# A nanobody against a plant lipid-transfer protein

Our target is a non-specific lipid-transfer protein from the IRL clade of legumes: MKTVAASLMLLLLLVSSSDYEAMLDCKAVTAYLTPCLTYLTGMVETPRAFCCKGARNIVFDASKSMENKKMACNCIKTLAYIVKPRPENAIDLSNKCRIHFPFKISPNIDCSR

Our starting binder is a nanobody of 113 residues: DVQLQASGGGSVQAGGSLRLSCVASQNINKFLRLGWYRQVPGSQRERVALIIGGINLYAGSVEGRFTISRDNAKNSIYLQMNNLKPEDSAVYYCRADGSGPYWGQGTQVTVSS

Predicted structure:
């Protein structure tokens, strides 16, 4: 069981009782990037439309607060460790989706900034 | 040390179906990534289908025709291949990623027109 899974389950319990609209969590980040996995692993040459939509949603939510930005970074770091994306596809995602995606989709991101 | 035993290959006419099986010597619940790859002589192995966590991913060339699945009780991974085409002819290998990558020995699939 991964730390991300345990953190996500705790947040789900809290969300069922209140409004956390300003708070991004790893369940949401994972859901947003799931359509990207075929592109990130190199199984297709072009990201699906829902991949690019998910990436835009992450950028938007991360811009709301430093807490969201740090959460998104840590979630992406964990997801990248599991997925092991091709580095060139991870880098080119911004270009293919015509967005500025500020996170390196890599298990080696420095999230202390 | 995990041993993977692939089976189910054979010869089939175009449009036909085959089901590949891969039996693991250990409980497959502990593997983060499971998958099927294929190789034609003189080429590198290519990804056909992956299970990462609970998410199934497919190469674009097989999406809609192939289905990857797992049966944890039987320590088995399956690849259902429908509407087979001559370009699907290859040696198919199962793979599990745990402490290291583990490969099955392969099973030949031959699709004739």
């Amino acid at each position: 069981m991964k730390t991300v899974a345990a953190s996500l389950m705790l947040l789900l319990l809290l969300v069922s009782s209140s409004d956390y609209e300003a708070m991004l969590d790893c369940k949401a980040v994972t859901a947003y990037l799931t359509p990207c996995l075929t592109y990130l692993t190199g199984m297709v040459e072009t990201p699906r439309a829902f991949c690019c939509k998910g990436a835009r949603n992450i950028v938007f939510d991360a811009s709301k607060s430093m807490e969201n930005k740090k959460m998104a970074c840590n979630c992406i770091k964990t997801l990248a460790y599991i997925v092991k994306p091709r580095p060139e596809n991870a880098i080119d995602l911004s270009n293919k989706c015509r967005i500025h995606f500020p996170f390196k989709i890599s298990p080696n991101i420095d999230c202390s900034r | 040390d995990v041993q993977l035993q692939a089976s189910g290959g054979g010869s089939v006419q175009a449009g036909g179906s085959l089901r590949l099986s891969c039996v693991a010597s250990q409980n497959i619940n502990k593997f983060l990534r499971l998958g099927w790859y294929r190789q034609v002589p003189g080429s590198q192995r290519e990804r056909v289908a992956l299970i990462i966590g609970g998410i199934n991913l497919y190469a674009g060339s097989v999406e809609g025709r192939f289905t990857i699945s797992r049966d944890n009780a039987k320590n088995s991974i399956y690849l259902q291949m429908n509407n087979l085409k001559p370009e699907d002819s290859a040696v198919y290998y199962c793979r599990a990623d745990g402490s290291g990558p583990y490969w099955g020995q392969g099973t030949q699939v031959t699709v004739s027109s």

The site on the target combines helical residues T34, L37, T38 and T41 with loop residues M43, V44 and R48. Alongside them, Y81, I82 and V83 end another helical stretch and lead into a loop carrying K84, P85 and R86. Numbering runs sequentially along each chain, without any antibody scheme.

At the start, the nanobody's CDR2 lays I55 against target T34 and L37, L57 across L37, T38 and M43, and L50 against M43. From the framework, G60 makes a backbone hydrogen bond with target M43, while R47 leans on M43 and hydrogen-bonds to the T41 backbone. In CDR1, R33 rests on target K84.

Every structure and binding outcome here is computed, not measured. Each step makes substitutions in the best design so far, which we call the parent.

## CDR1, CDR2 and the surface around target M43

We begin with R33K and I55L. Versus the parent, this variant is predicted to be about as good a binder. The lysine only grazes target I82, V83 and K84, which may ease the repulsion between R33 and K84 but gives up their packing. L55 keeps target T34 and loses L37, while binder R47 gains packing on T41. Gains and losses may cancel, and we keep the parent.

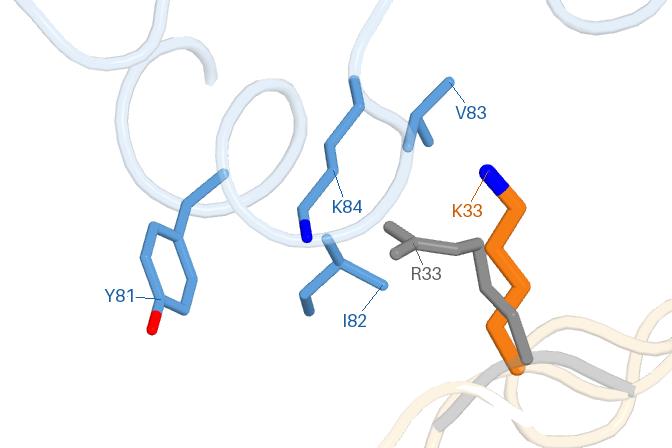
R33K beside target Y81, I82, V83 and K84, with the old side chain gray, the new one orange and target residues blue. Only one of the repeated predictions is pictured each time, with dashes for its possible hydrogen bonds; a bond that most other predictions lack is treated as absent in the text.

Next come Y58W and A59V, both in CDR2. Carrying them, the binder is impaired in predicted binding. In the parent, Y58 brushes target T38 and M43, and A59 brushes M43. Both replacements are bulkier and might crowd that surface, but the variant cannot be placed reliably, so we cannot check.

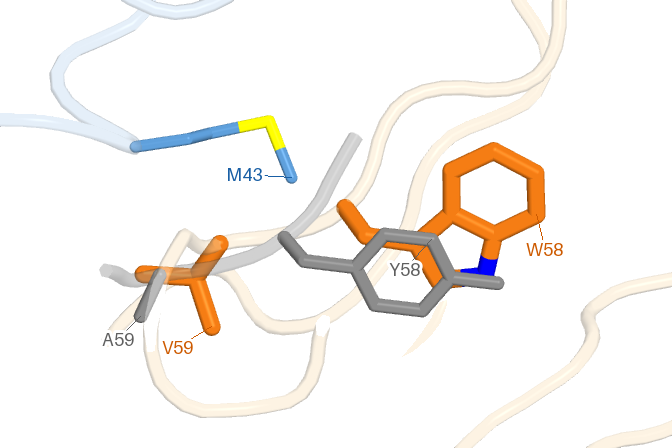
Y58W and A59V near target M43.

Now we combine L32Y in CDR1 with L57W. Taken together, they appear to disfavor binding in the prediction. Binder L32 has no lasting contact to lose, whereas L57 spans target L37, T38 and M43. Tryptophan may be too large for that space, although no dependable complex emerges and the tyrosine could also contribute.

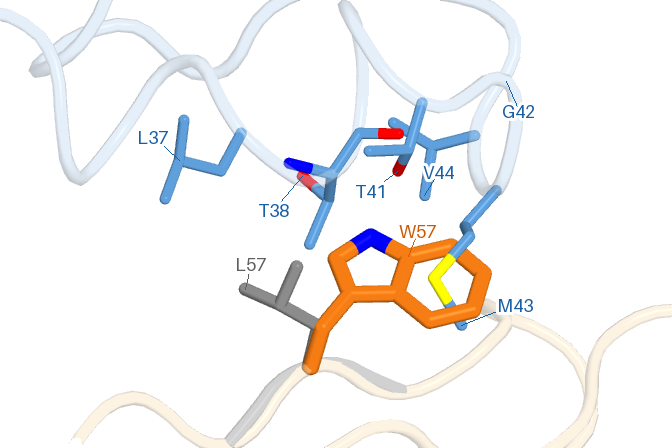
L57W laid onto the parent's pose, among target L37, T38, T41 and M43.

The following step is L57N with Y58L. Benchmarked against the parent, it ranks lower for predicted binding. Asparagine is close to leucine in size, but brings a polar amide to the greasy side chains of target L37 and M43. That mismatch is a plausible cost, as is losing the neighboring ring. The variant's placement is uncertain.

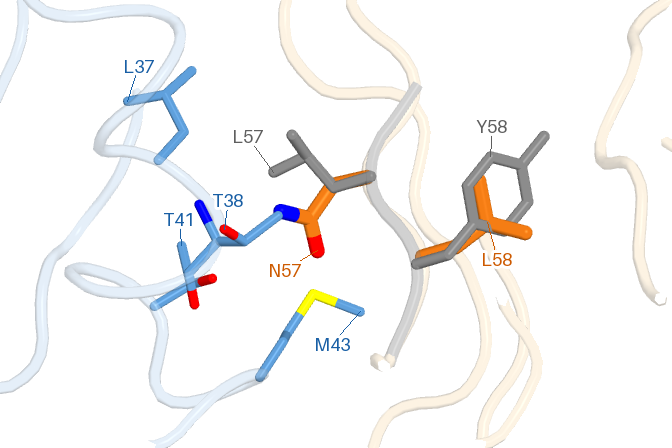
L57N and Y58L laid onto the parent's pose, with target L37, T38, T41 and M43.

Elsewhere in CDR2, I52H with I55S is predicted to lower affinity. Binder I52 lightly touches target T41, I82 and V83, and I55 covers T34 and L37. The variant yields no trustworthy pose, but two polar replacements would presumably cover this largely nonpolar surface less well.

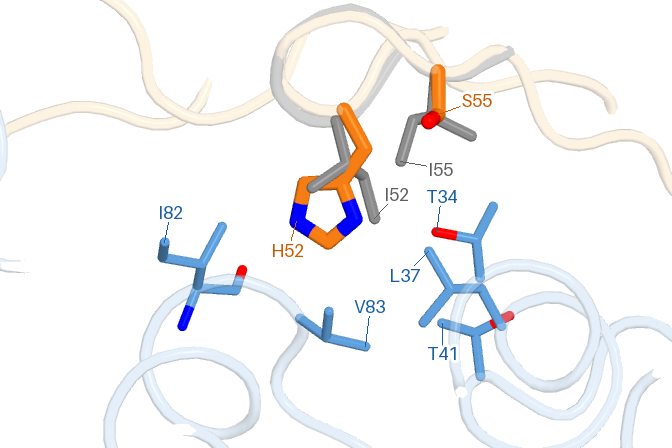
I52H and I55S overlaid on the parent's pose, with target T34, L37, T41, I82 and V83.

What about L57Y with Y58I? Its modelled binding is weaker than the parent's. A broad aromatic ring again replaces the leucine lying across target L37, T38 and M43, and again the docking is unresolved. Shape may matter at binder position 57, though Y58 changes too.

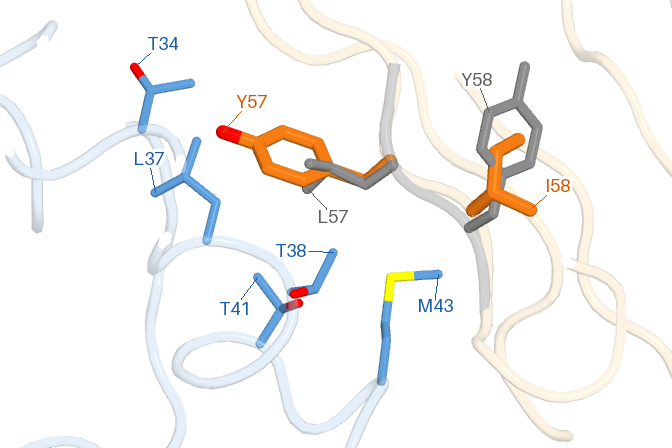
L57Y and Y58I overlaid on the parent's pose, beside target T34, L37, T38 and M43.

We turn to L50F and I52V. Versus the parent, this variant is expected to be the weaker binder. Phenylalanine adds bulk where L50 already meets target M43, and valine shortens a side chain that scarcely reaches T41, I82 and V83. Either might spoil the fit, but we have no reliable new contacts to inspect.

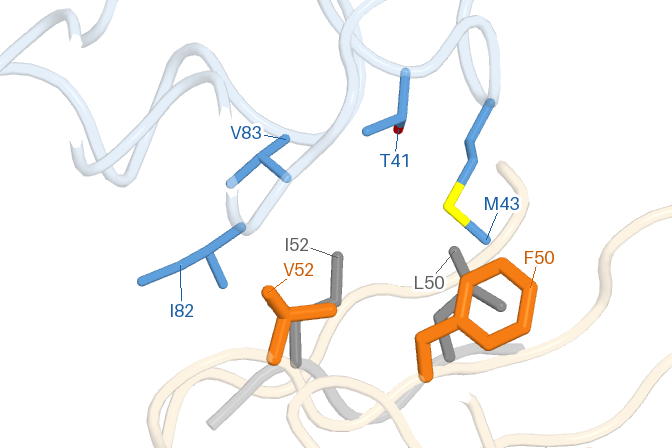
L50F and I52V with target T41, M43, I82 and V83.

## The CDR loops and target Y81 to K84

Still working from the starting design, we make A59M in CDR2 and D97L in CDR3. With these, the binder improves in predicted binding. M59 packs against target M43, which alanine only brushed. D97 had no steady partner, while L97 lies against target Y81 and I82.

Other binder residues adjust too. L32 now meets target I82, and R47 packs against T41, hydrogen-bonds to the K84 backbone and no longer sits near the like-charged R86. Added hydrophobic burial is a reasonable explanation, though we cannot divide the credit between the substitutions. This variant becomes the parent.

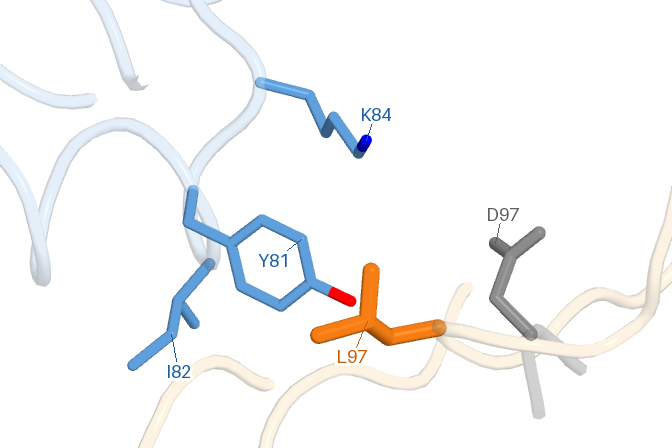
D97L beside target Y81, I82 and K84.

To it we add R33N and I55V. As a pair, they appear to favor binding in the model. In the parent, R33 packs against target I82 and K84; N33 instead hydrogen-bonds to the I82 backbone. A short, neutral side chain may suit a spot next to a lysine better than a long, positive one. V55 keeps the contact with target T34 that isoleucine was making. Both substitutions carry forward.

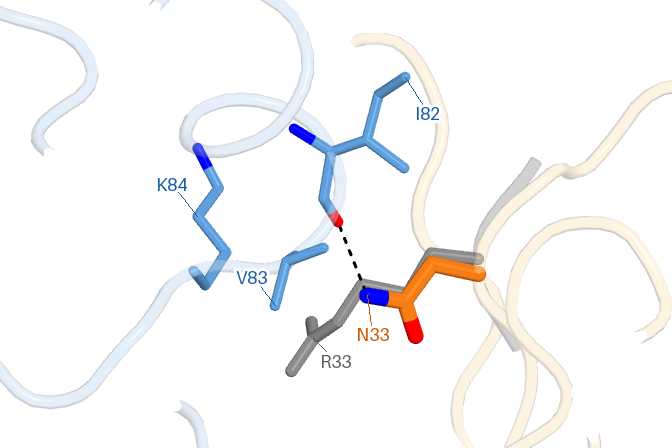
R33N beside target I82, V83 and K84.

## The M43 patch and CDR3

Our next step pairs L50S with R95W in CDR3. Against the new parent, it ranks far lower for predicted binding. Serine is probably too small and polar to replace L50 against target M43. Binder R95 has no steady target contact, so a tryptophan there might act through loop shape. No convincing complex is available to separate these ideas.

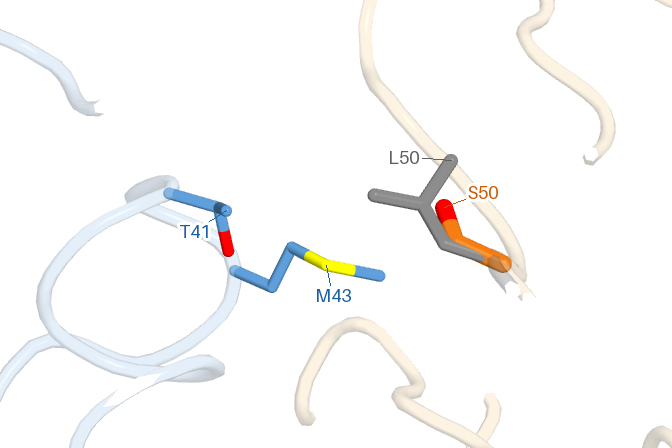
L50S laid onto the parent's pose, with target T41 and M43.

Then we try V55L with Y58F, which is computed to lower affinity sharply. L55 still packs against target T34. F58, lacking the tyrosine hydroxyl, still grazes T38 and M43 and loses only a faint touch on V44. These small differences do not explain so large a drop, particularly since L55 was tolerated alongside R33K earlier.

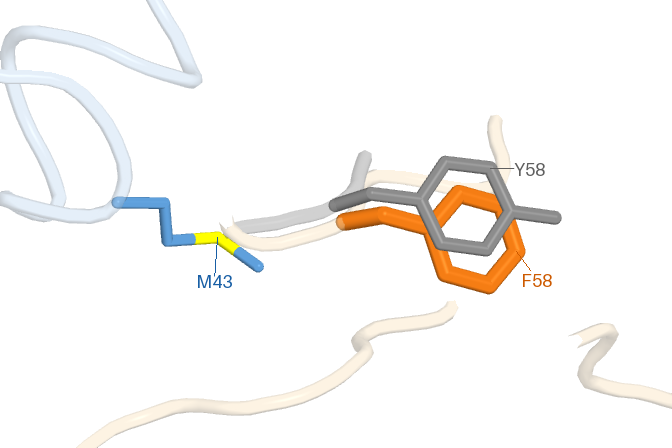
Y58F near target M43.

Consider L57H with L97D. Here the modelled binding is much weaker than the parent's. Histidine puts a polar ring where L57 covers target L37, T38 and M43. Aspartate removes L97, which in this parent packs against target K84. We might imagine a salt bridge to that lysine, but there is no credible pose to support one.

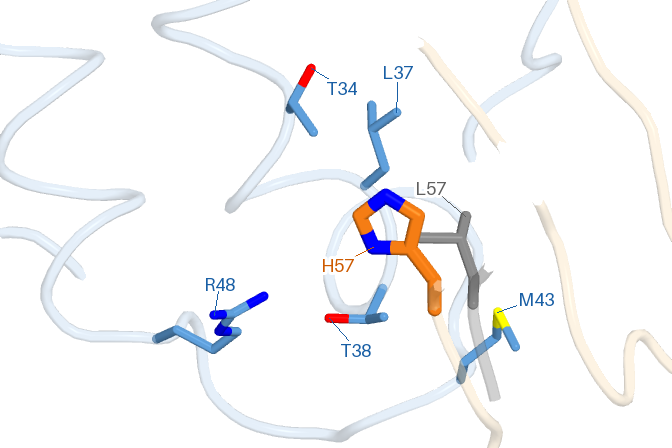
L57H among target T34, L37, T38, M43 and R48.

M59A with L97D restores two starting residues. Versus the parent, this variant is predicted to be a far weaker binder. It removes the side chains that pack against target M43 and K84, and its position on the target becomes uncertain. The M59 and L97 pair thus seems to matter even with N33 and V55 present.

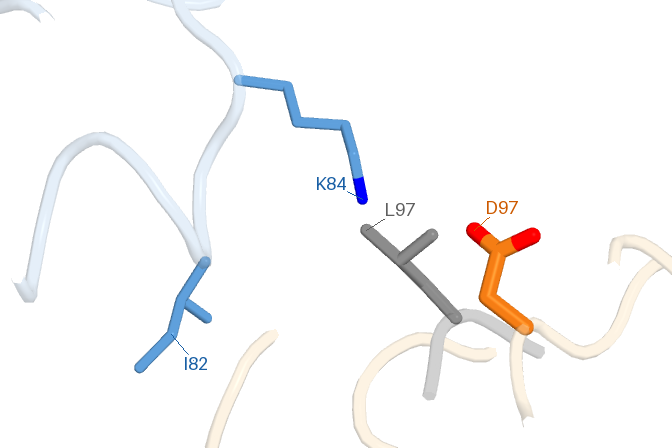
L97D beside target I82 and K84.

Now take L50D with G98E in CDR3. Carrying these, the binder is severely impaired in predicted binding. Aspartate would put a charge against target M43, where shedding its water should be costly. Binder G98 has no steady contact, and with the complex unresolved, the glutamate's share is unknown.

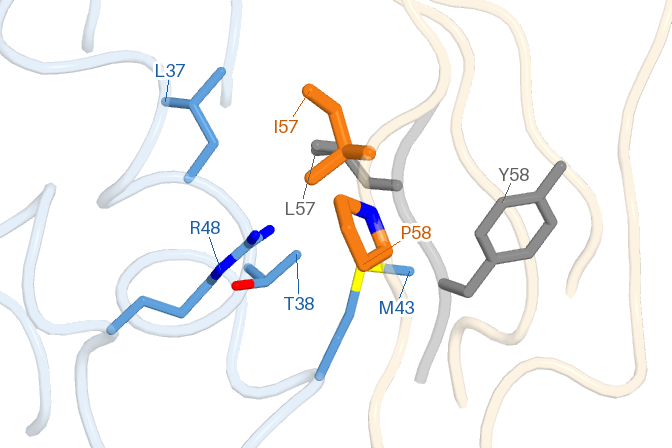
L50D beside target T41 and M43.

## CDR3 and the margins of the CDR2 contact

Within CDR3, we next make G98L and P101E. Together they appear to favor binding in the prediction. Neither original residue holds a steady contact. Afterwards, L98 just grazes target Y81, and E101 still has no regular partner. The contacts do not explain the gain, although replacing a glycine and a proline could change the loop's preferred shape. This variant becomes the parent.

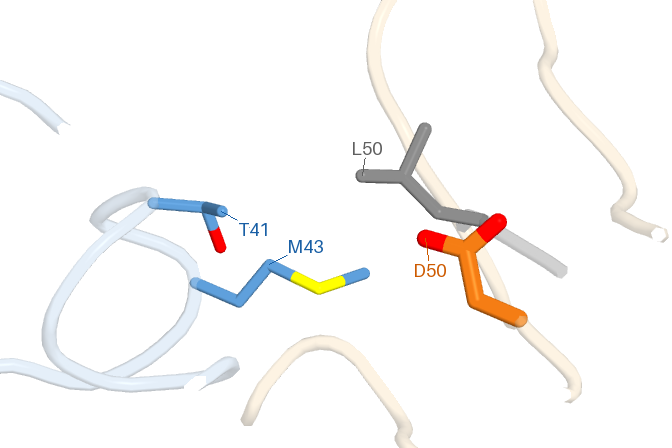
G98L and P101E, with no target residue close enough to be drawn.

Back in CDR2, we try Y58I with M59F. Benchmarked against that parent, it ranks far lower for computed binding. Y58 skims target T38, M43 and V44, and M59 packs against M43. A rigid ring may adapt less well than flexible methionine, and isoleucine may disturb the adjoining backbone, but the variant has no well-defined pose.

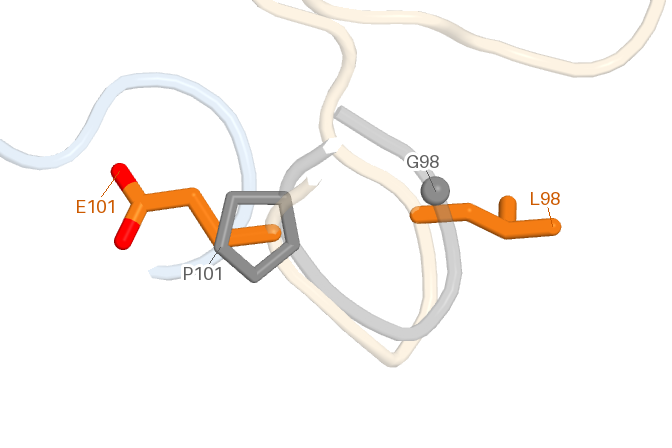
This view is of G98L and P101E alone, with no target residue near enough to draw.



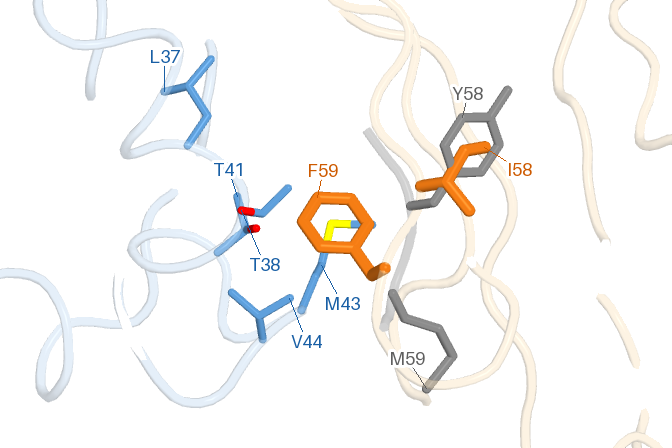
Y58I and M59F laid onto the parent's pose, with target L37, T38, T41, M43 and V44.

V55W with Y58F is predicted to lower affinity greatly. Tryptophan is much larger than the valine resting on target T34, and F58 again removes the hydroxyl from a ring near T38, M43 and V44. No reliable placement results. Both variants containing Y58F fare badly, but both also enlarge position 55, so the cause stays open.

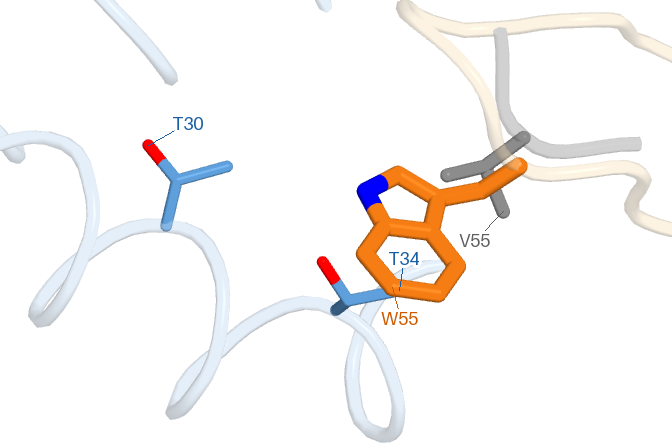
V55W beside target T30 and T34.

## The whole interface

The best design carries R33N, I55V, A59M, D97L, G98L and P101E. Its predicted binding is far better than the starting design's, and its interface is modelled with confidence.

Its sequence is: DVQLQASGGGSVQAGGSLRLSCVASQNINKFLNLGWYRQVPGSQRERVALIIGGVNLYMGSVEGRFTISRDNAKNSIYLQMNNLKPEDSAVYYCRALLSGEYWGQGTQVTVSS

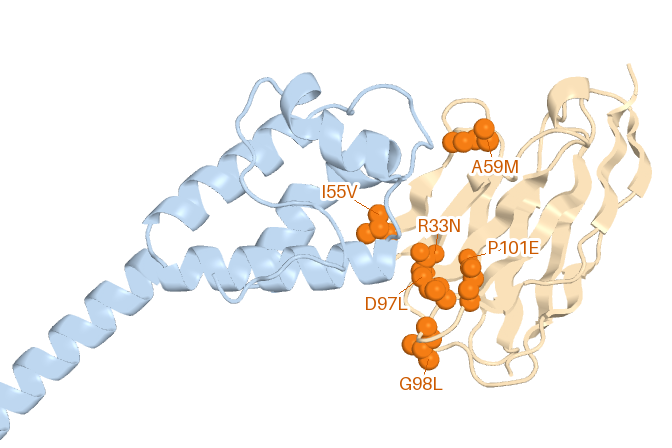
The final complex, with the target pale blue, the binder pale orange and side chains that differ from the start as orange spheres.

So what does this target want? The predictions favor aliphatic or flexible hydrophobic side chains around target M43, supplied by binder L50, L57 and M59, with L57 also covering target L37 and T38. Compact V55 sits on target T34, while binder L32, I52 and L97 pack against target I82, V83 and K84, respectively.

They also favor hydrogen bonds to the target's backbone: binder N33 to I82, R47 to T41 and K84, and G60 to M43. In the final model, framework E63 adds a salt bridge to target R48.

The predictions disfavor variants with polar or aromatic replacements at binder positions 50 and 57, and even isoleucine at 57 when paired with proline at 58. Every variant that replaces Y58 ranks lower, despite that residue's light contacts. Because the substitutions come in pairs, these preferences remain inferences, but they point toward keeping the leucines and Y58, retaining M59 with L97, and placing a small, neutral hydrogen-bonding residue at position 33.